# Substitutions in a nanobody against an anti-sigma factor antagonist

The target is an anti-sigma factor antagonist from Bacillota: MENGANYKVRGTVLYALMPKEVDHHSSQEMKLGIAEARGKRKVTRLVFDFSKTDFMDSSGIGMILGRYKEMAAVGGEVFVKDASPRVKKILEMSGIYRIVQSWDGQNEERGR

The starting binder is a nanobody, numbered sequentially like the target: EVQLVESGGGLVQAGGSLRLSCVASGIKKPSRLKAWYRQPPGNERDWVATIFRDLGLDADSVKGRFTVSRDNAKNTLYLQMNSLEPEDTATYYCWDLRNEIWGQGTLVTVSS

This is the structural model for those sequences.
């Protein structure tokens, strides 16, 4: 559990705390966890928090890409928080940074 | 050793179409995450499209005109380019996340 993903919803913002290693297994679990949280509450912003993540492979990119398409379909937004240089490199090379934003917490709390 | 070879570039009139191919060799299993980049003359390499399995994402500048796809049996990544504009003139590269390598590029020139 301590190395697994964790989910919190505050208002319409879903925070997904990513695990230490984002691989095929954890990505499948995150797909389900995010879908469950979105099913319980209206979510207009999805934040991937990489503060504890040391490693991410292509399965993590696929998971993020799938969630981006789902959010975009309803006019929602996707953000990345606290990516390490290692994780940031894979996010950049995959093109993810062209479709997501950096999360600074306060700029989204105003209910917009 | 792993190599990526792009092909299918050439000279085409505006409004035309081309299909680029990227064949991977020296890889026993196809990478799930691949991308197309392009480098216009005198400019930096810029992201065009990414594919994870059968899920694609493309840059706004090519949205609706380019389609990324793959054929796993042939270990080949494709970029179908329609409604080409002079601004699409560039050397097009494929990139493979698992092996962190680029191809040599294929030149596309779109005349007005």
């Amino acid at each position: 559990m301590e190395n697994g993903a964790n989910y919190k919803v505050r208002g319409t913002v879903l925070y997904a705390l990513m695990p230490k290693e984002v691989d095929h297994h954890s990505s499948q679990e995150m797909k389900l966890g995010i879908a469950e949280a979105r099913g319980k509450r209206k979510v207009t912003r999805l934040v991937f928090d990489f503060s504890k993540t040391d490693f991410m492979d292509s399965s993590g990119i696929g998971m993020i890409l799938g969630r981006y398409k789902e959010m975009a379909a309803v006019g929602g937004e996707v953000f990345v928080k606290d990516a390490s240089p290692r994780v940031k490199k894979i996010l950049e090379m995959s093109g993810i940074y062209r479709i997501v934003q950096s999360w600074d917490g306060q700029n989204e709390e105003r209910g917009r | 050793e792993v190599q990526l070879v792009e092909s299918g570039g050439g000279l085409v009139q505006a409004g035309g179409s081309l299909r680029l191919s990227c064949v991977a060799s020296g890889i026993k299993k196809p990478s799930r995450l691949k991308a197309w980049y392009r480098q216009p003359p005198g400019n930096e390499r810029d992201w065009v499209a990414t594919i994870f399995r059968d899920l694609g994402l493309d840059a706004d500048s090519v949205k609706g005109r380019f389609t990324v796809s793959r054929d796993n049996a042939k270990n080949t990544l494709y970029l179908q380019m329609n409604s080409l504009e002079p601004e699409d003139t560039a050397t097009y590269y494929c990139w493979d996340l698992r092996n962190e390598i680029w191809g040599q590029g294929t030149l596309v020139t779109v005349s007005s």

All structures and binding outcomes here are computed predictions, not measurements.

## Trial 1: L57R

Q: The binder's Leu57, in CDR2, rests against the target's Leu65 and Ile99. Is L57R better, worse or the same for binding?

A: Far worse, by prediction. The variant cannot be placed on the target with confidence. A charged side chain probably suits this hydrophobic patch poorly, especially with the target's Lys69 and Arg98 nearby. The starting design remains the incumbent.

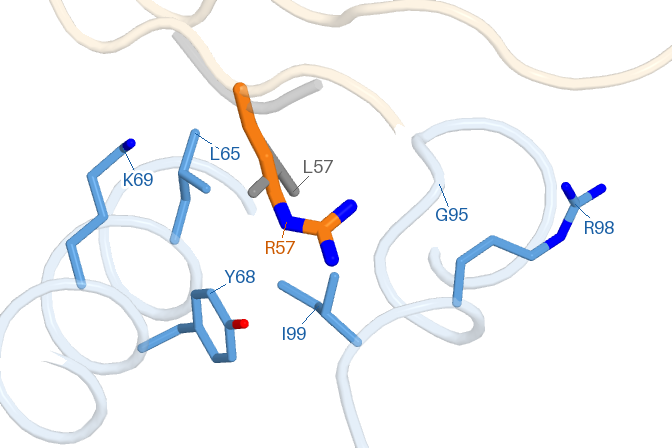
L57R laid onto the earlier design's pose, with the old side chain gray, the new one orange and target residues, including Leu65 and Ile99, blue. Each close-up shows one of several predicted models, with close polar atoms joined by dashes; the text goes by what most predictions agree on, which may be fewer bonds.

## Trial 2: L97I

Q: In CDR3, the binder's Leu97 touches the target's Ser58 and Ile90. What does L97I do to target engagement?

A: Probably little. Isoleucine keeps the Ile90 contact and gives up Ser58, so a similarly sized hydrophobic residue seems adequate here. Leu97 stays.

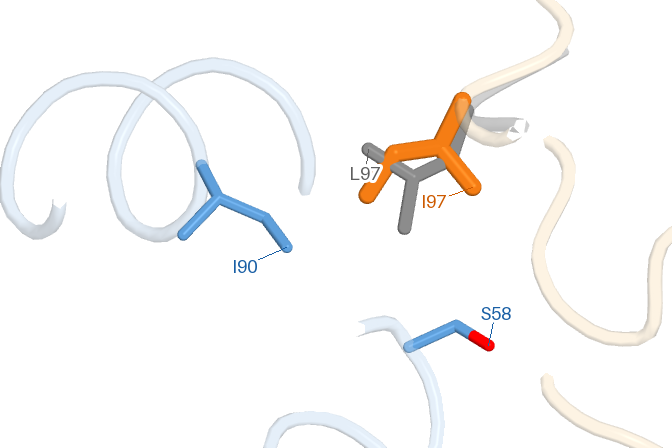
L97I with the target's Ser58 and Ile90.

## Trial 3: S31G

Q: The binder's Ser31, in CDR1, has no lasting contact with the target. Does S31G favour or disfavour binding?

A: It is predicted to do neither. Glycine makes no regular contact either, so the interface apparently has little use for this side chain. Ser31 is retained.

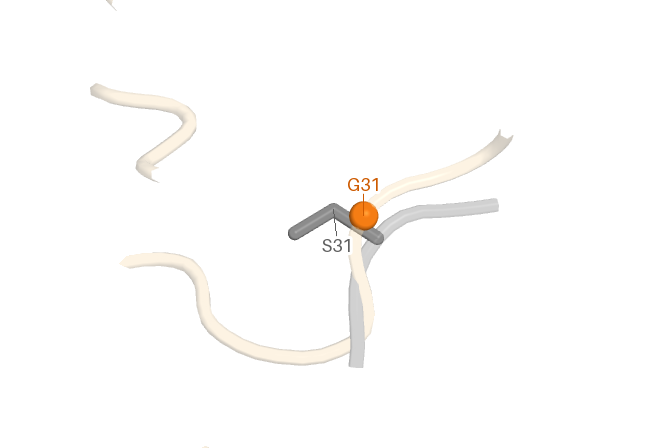
S31G, with no target residue close enough to be drawn.

## Trial 4: R53E

Q: The binder's Arg53, in CDR2, makes no consistent target contact. Would you expect R53E to destabilise the complex?

A: No, the complex is likely stabilised, and this variant becomes the incumbent. Glu53 forms no persistent contact either, so contacts do not explain the gain. Removing a positive charge from the edge of the interface may help.

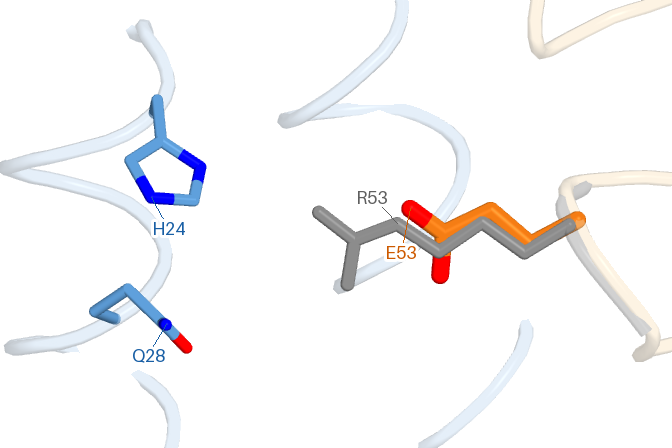
R53E with the target's His24 and Gln28.

## Trial 5: R32S/T50Q

Q: The binder's Arg32, in CDR1, hydrogen-bonds to the target's Ser59, and its Thr50, in CDR2, to the backbone of the target's Ser94. How does R32S/T50Q compare with the incumbent?

A: Predicted binding is much worse, no reliable pose emerges, and both substitutions are dropped. Serine may be too short to replace arginine, and glutamine too long for threonine's space, but their effects cannot be separated.

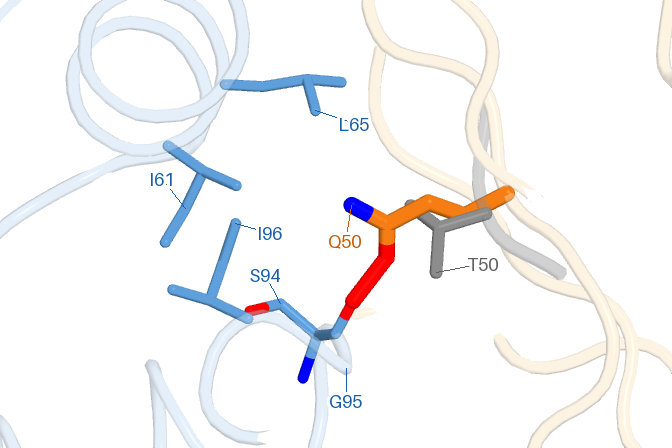
T50Q with the target's Ile61, Leu65, Ser94, Gly95 and Ile96.

## Trial 6: R98D

Q: The binder's Arg98, in CDR3, stays largely clear of the target. What consequence do you predict for R98D?

A: Probably stronger engagement, so it is carried forward. The binder's Asp98 and Arg32 both gain hydrogen bonds to the target's Ser58, although its Asp46 loses a salt bridge to the target's own Arg98. A short hydrogen-bond acceptor seems well matched to Ser58, and may also help position Arg32.

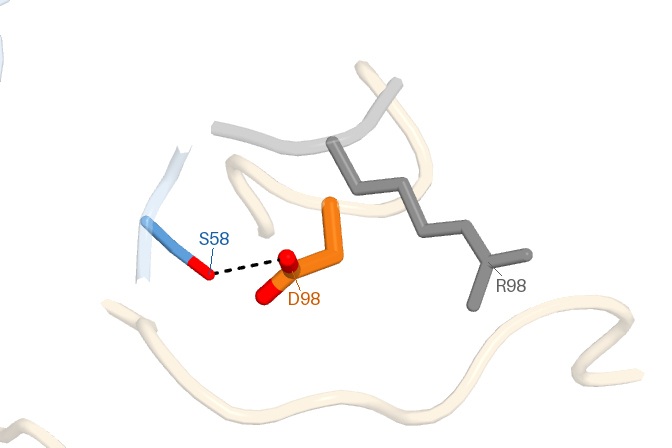
R98D with the target's Ser58.

## Trial 7: L97M

Q: In the incumbent, Leu97 lies against the target's Ser58. Is L97M favourable for binding?

A: It is predicted to favour binding, and joins the incumbent. Met97 keeps the Ser58 contact and also reaches the target's Asp57. Its longer, unbranched side chain probably follows this surface more closely than leucine or isoleucine can.

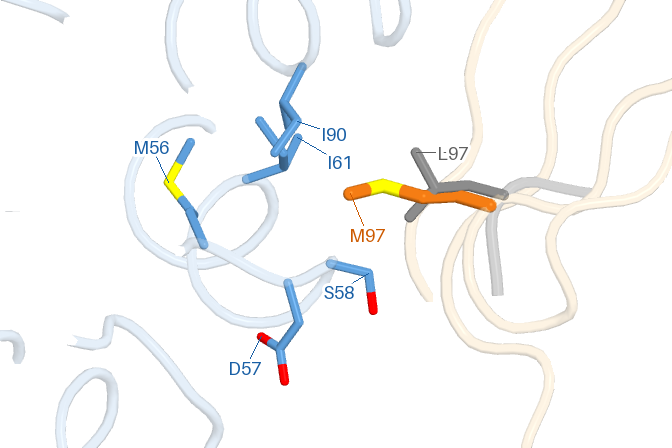
L97M with target residues including Asp57, Ser58 and Ile90.

## Trial 8: L33G/D98Y

Q: The binder's Leu33, in CDR1, sits against the target's Ser58 and Ile61, while its Asp98 hydrogen-bonds to Ser58. Would L33G/D98Y destabilise the complex?

A: Yes, it is likely destabilised severely, and the pair is discarded. Gly33 loses hold of the target, and Tyr98 only grazes Ser58. The binder's Met97 shifts from the target's Asp57 to Ser94, among other rearrangements. Lost hydrophobic packing and the lost hydrogen bond could both contribute.

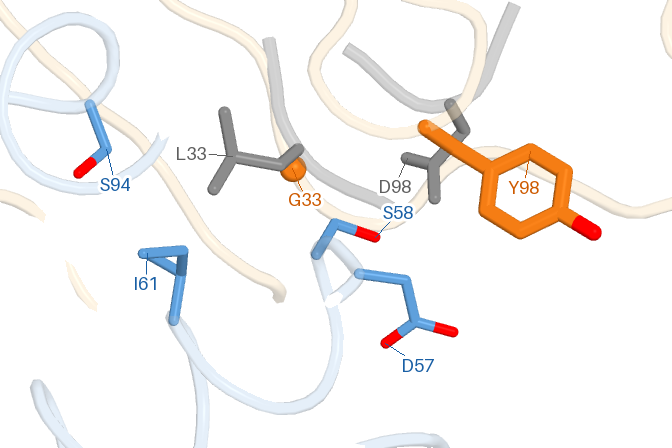
L33G/D98Y with the target's Asp57, Ser58, Ile61 and Ser94.

## Trial 9: L33I

Q: Is L33I, which alters only the binder residue covering the target's Ser58 and Ile61, better, worse or the same?

A: Far worse in the prediction, so Leu33 stays. Ile33 touches the same residues, but the binder's Phe52 moves from the target's Ser58 and Ser59 to Leu65, and its Trp47 leaves Ser94. Branching closer to the backbone may disturb the neighbours, suggesting that shape matters as well as hydrophobicity.

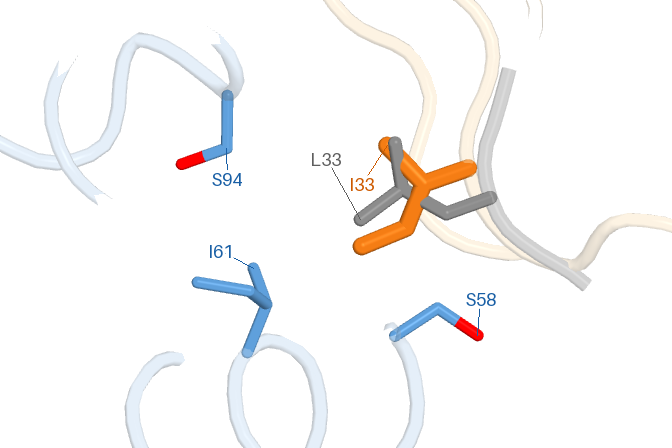
L33I with the target's Ser58, Ile61 and Ser94.

## Trial 10: L33E

Q: L33E puts a charge where the binder's leucine meets the target's Ser58 and Ile61. What happens to engagement?

A: It probably becomes much weaker, and the variant is set aside. Glu33 still reaches both residues, but burying a carboxylate beside Ile61 is likely costly. The binder's Asp98 also gains a hydrogen bond to the Ser58 backbone while coming close to the target's like-charged Asp57.

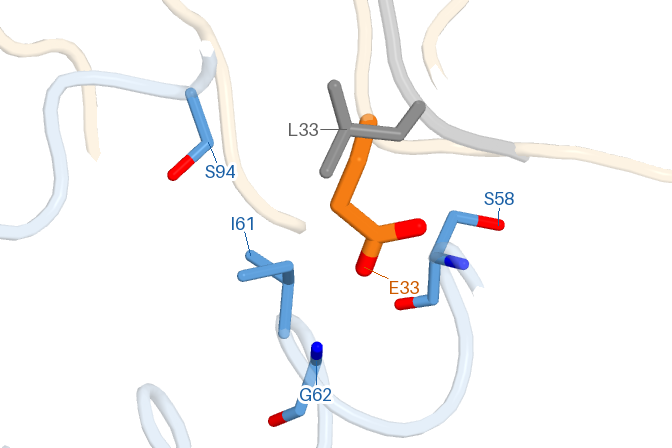
L33E with the target's Ser58, Ile61, Gly62 and Ser94.

## Trial 11: F52V/G56T

Q: In CDR2, the binder's Phe52 covers the target's Ser58, Ser59 and Gly62, and the backbone of its Gly56 hydrogen-bonds to the target's Lys69. Does F52V/G56T favour or disfavour binding?

A: It favours predicted binding, and both substitutions are kept. Val52 touches only Gly62, and Thr56 preserves the backbone bond. The binder's Arg32 now lies along Ser58 and Ser59, giving up its hydrogen bond to the latter, and its Leu57 reaches the target's Gly95. Valine may make room for Arg32, or threonine may steady the loop, but neither can be credited alone.

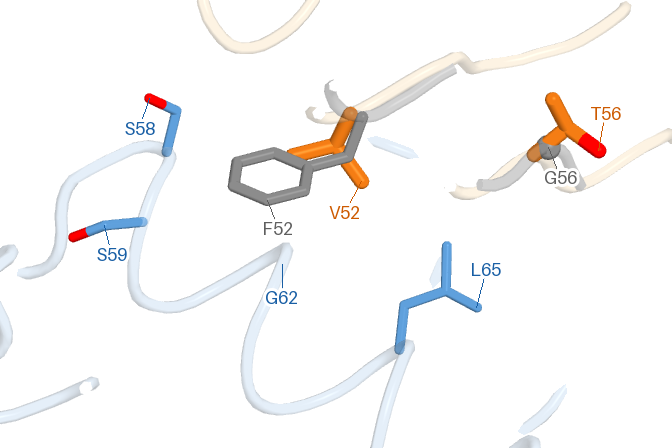
F52V/G56T with the target's Ser58, Ser59, Gly62 and Leu65.

## Trial 12: V52N

Q: The binder's Val52 rests on the target's Gly62. Would you expect V52N to destabilise the complex?

A: Yes, a large loss of stability is predicted, and Val52 stays. Asn52 hydrogen-bonds to the backbone of the target's Ser58, but the Gly62 contact goes, as does the packing of the binder's Arg32 along Ser58 and Ser59. The helix surface exposed at a glycine seems to prefer nonpolar cover.

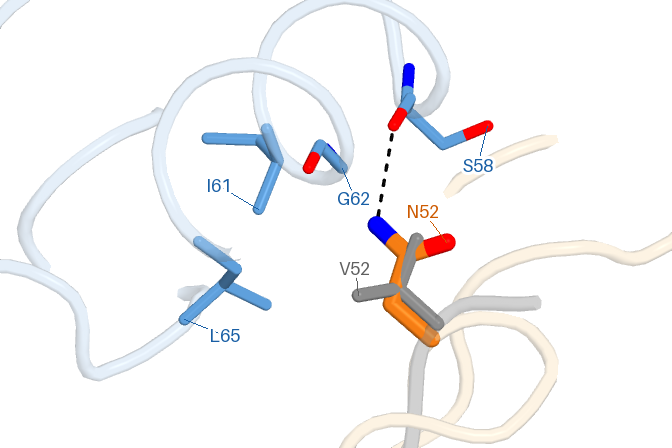
V52N with the target's Ser58, Ile61, Gly62 and Leu65.

## Trial 13: E53Y

Q: The binder's Glu53 now just brushes the target's Lys31. Is E53Y better or worse than the incumbent?

A: About the same, by prediction, so Glu53 remains. Tyr53 settles against the target's Ser59 and Gly62, and the binder's Arg32 gains a salt bridge to the target's Asp57, without net benefit. This suggests that the earlier gain owes more to losing arginine than to acquiring a negative charge.

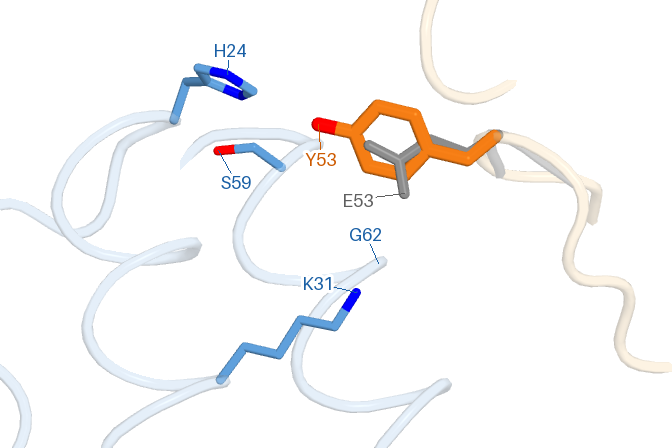
E53Y with the target's His24, Lys31, Ser59 and Gly62.

## Trial 14: D98T

Q: The binder's Asp98 hydrogen-bonds to the target's Ser58. What do you predict for D98T?

A: Probably weaker engagement, so aspartate is retained. Thr98 makes no lasting contact, the binder's Arg32 also lets go of Ser58, and its Leu57 leaves the target's Gly95. The carboxylate seems to support the arrangement around Ser58 in a way that a hydroxyl cannot.

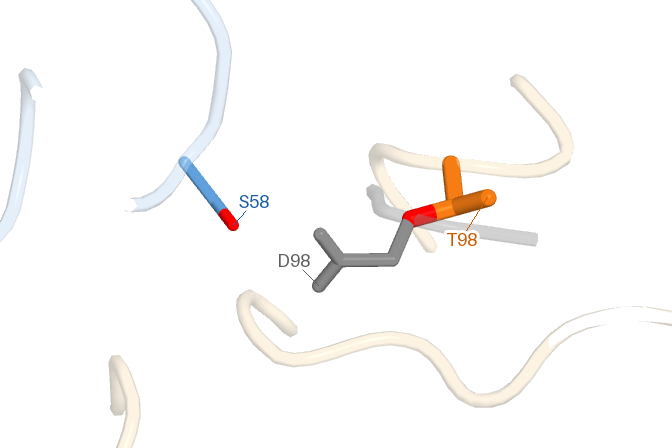
D98T with the target's Ser58.

## Trial 15: R32P/V52I

Q: The binder's Arg32 hydrogen-bonds to the target's Ser58 and lies along Ser58 and Ser59, while its Val52 meets Gly62. How does R32P/V52I affect binding?

A: It is expected to disfavour binding, and is not adopted. Pro32 touches Ser58 without a hydrogen bond, and Ile52 spreads over Ser58, Ile61 and Gly62. The binder's Asp60 gains a salt bridge to the target's Arg98, but its Thr56 loses Lys69 and its Met97 loses Ile90. Either proline's rigidity or isoleucine's extra bulk could be shifting the fit.

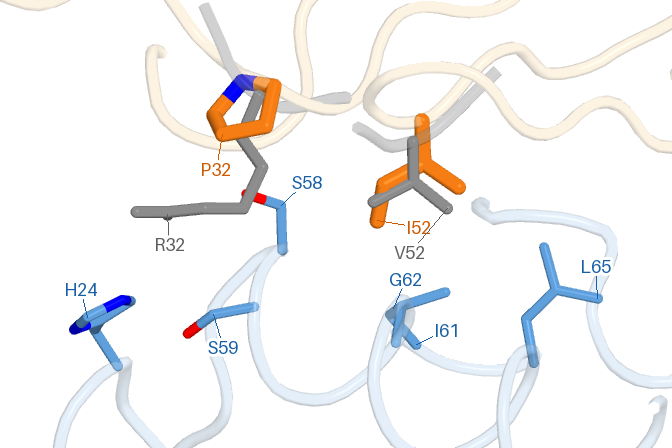
R32P/V52I with target residues including Ser58, Ser59, Ile61 and Gly62.

## Trial 16: R32K

Q: R32K keeps the positive charge where the binder's arginine engages the target's Ser58 and Ser59. Would it destabilise the complex?

A: Yes, it likely would, so Arg32 stays. Lys32 hydrogen-bonds to the target's His24 and Ser59 and makes a backbone hydrogen bond with Ser58. However, it no longer lies against Ser58, and the binder's Leu57 loses the target's Gly95. Arginine's flat guanidinium group may offer a fit that charge alone does not.

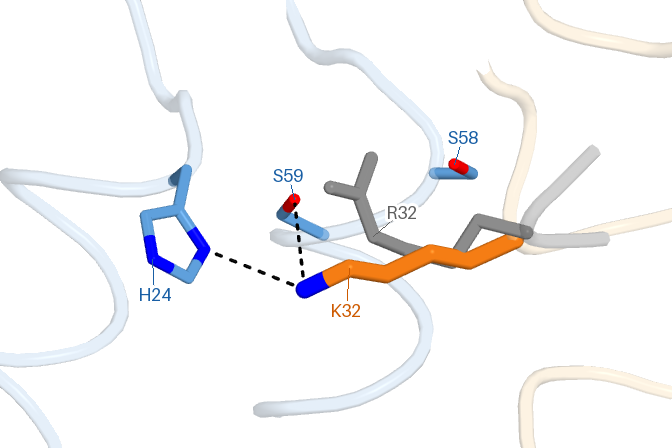
R32K with the target's His24, Ser58 and Ser59.

## The final design: F52V/R53E/G56T/L97M/R98D

The best design overall has a confidently modelled interface and is predicted to bind far better than the start: EVQLVESGGGLVQAGGSLRLSCVASGIKKPSRLKAWYRQPPGNERDWVATIVEDLTLDADSVKGRFTVSRDNAKNTLYLQMNSLEPEDTATYYCWDMDNEIWGQGTLVTVSS

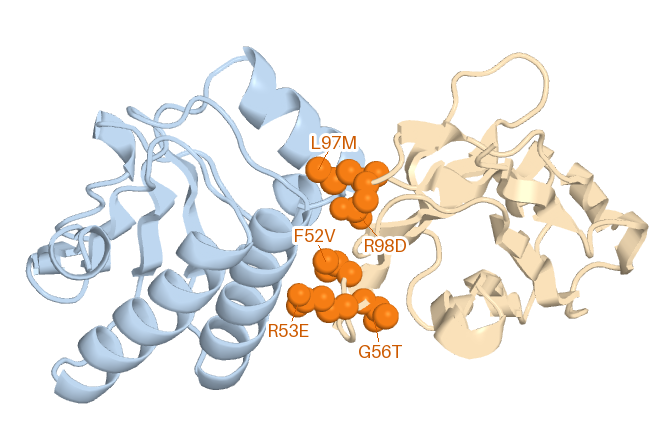
The final complex, with the target pale blue, the binder pale orange and the side chains that differ from the start as orange spheres.

## What this target wants from a binder

The predictions favour hydrophobic side chains of particular shapes against the target's helices. On the binder, these are leucine at 33 against Ser58 and Ile61, valine at 52 over Gly62, leucine at 57 against Leu65 and Ile99, and methionine at 97 across Asp57, Ser58 and Ile90. Beside them, the binder's Arg32 and Asp98 are the favoured hydrogen-bond partners for the target's Ser58.

The binder's Tyr37, Trp95 and Trp102 meet the target's Met93, its Trp47 covers Ser94, Gly95 and Arg98, and its Leu55 meets Leu65 and Lys69, though none is tested by substitution. Its Thr50 bonds to the Ser94 backbone, and Thr56 uses its own backbone to hold Lys69. Binder position 31 tolerates glycine, and 53 takes glutamate or tyrosine.

The predictions argue against charge at binder positions 33 and 57, asparagine at 52, and arginine at 53 or 98. Even conservative swaps such as L33I and R32K cost predicted binding, and an added hydrogen bond is no assurance of a gain when the surrounding packing suffers.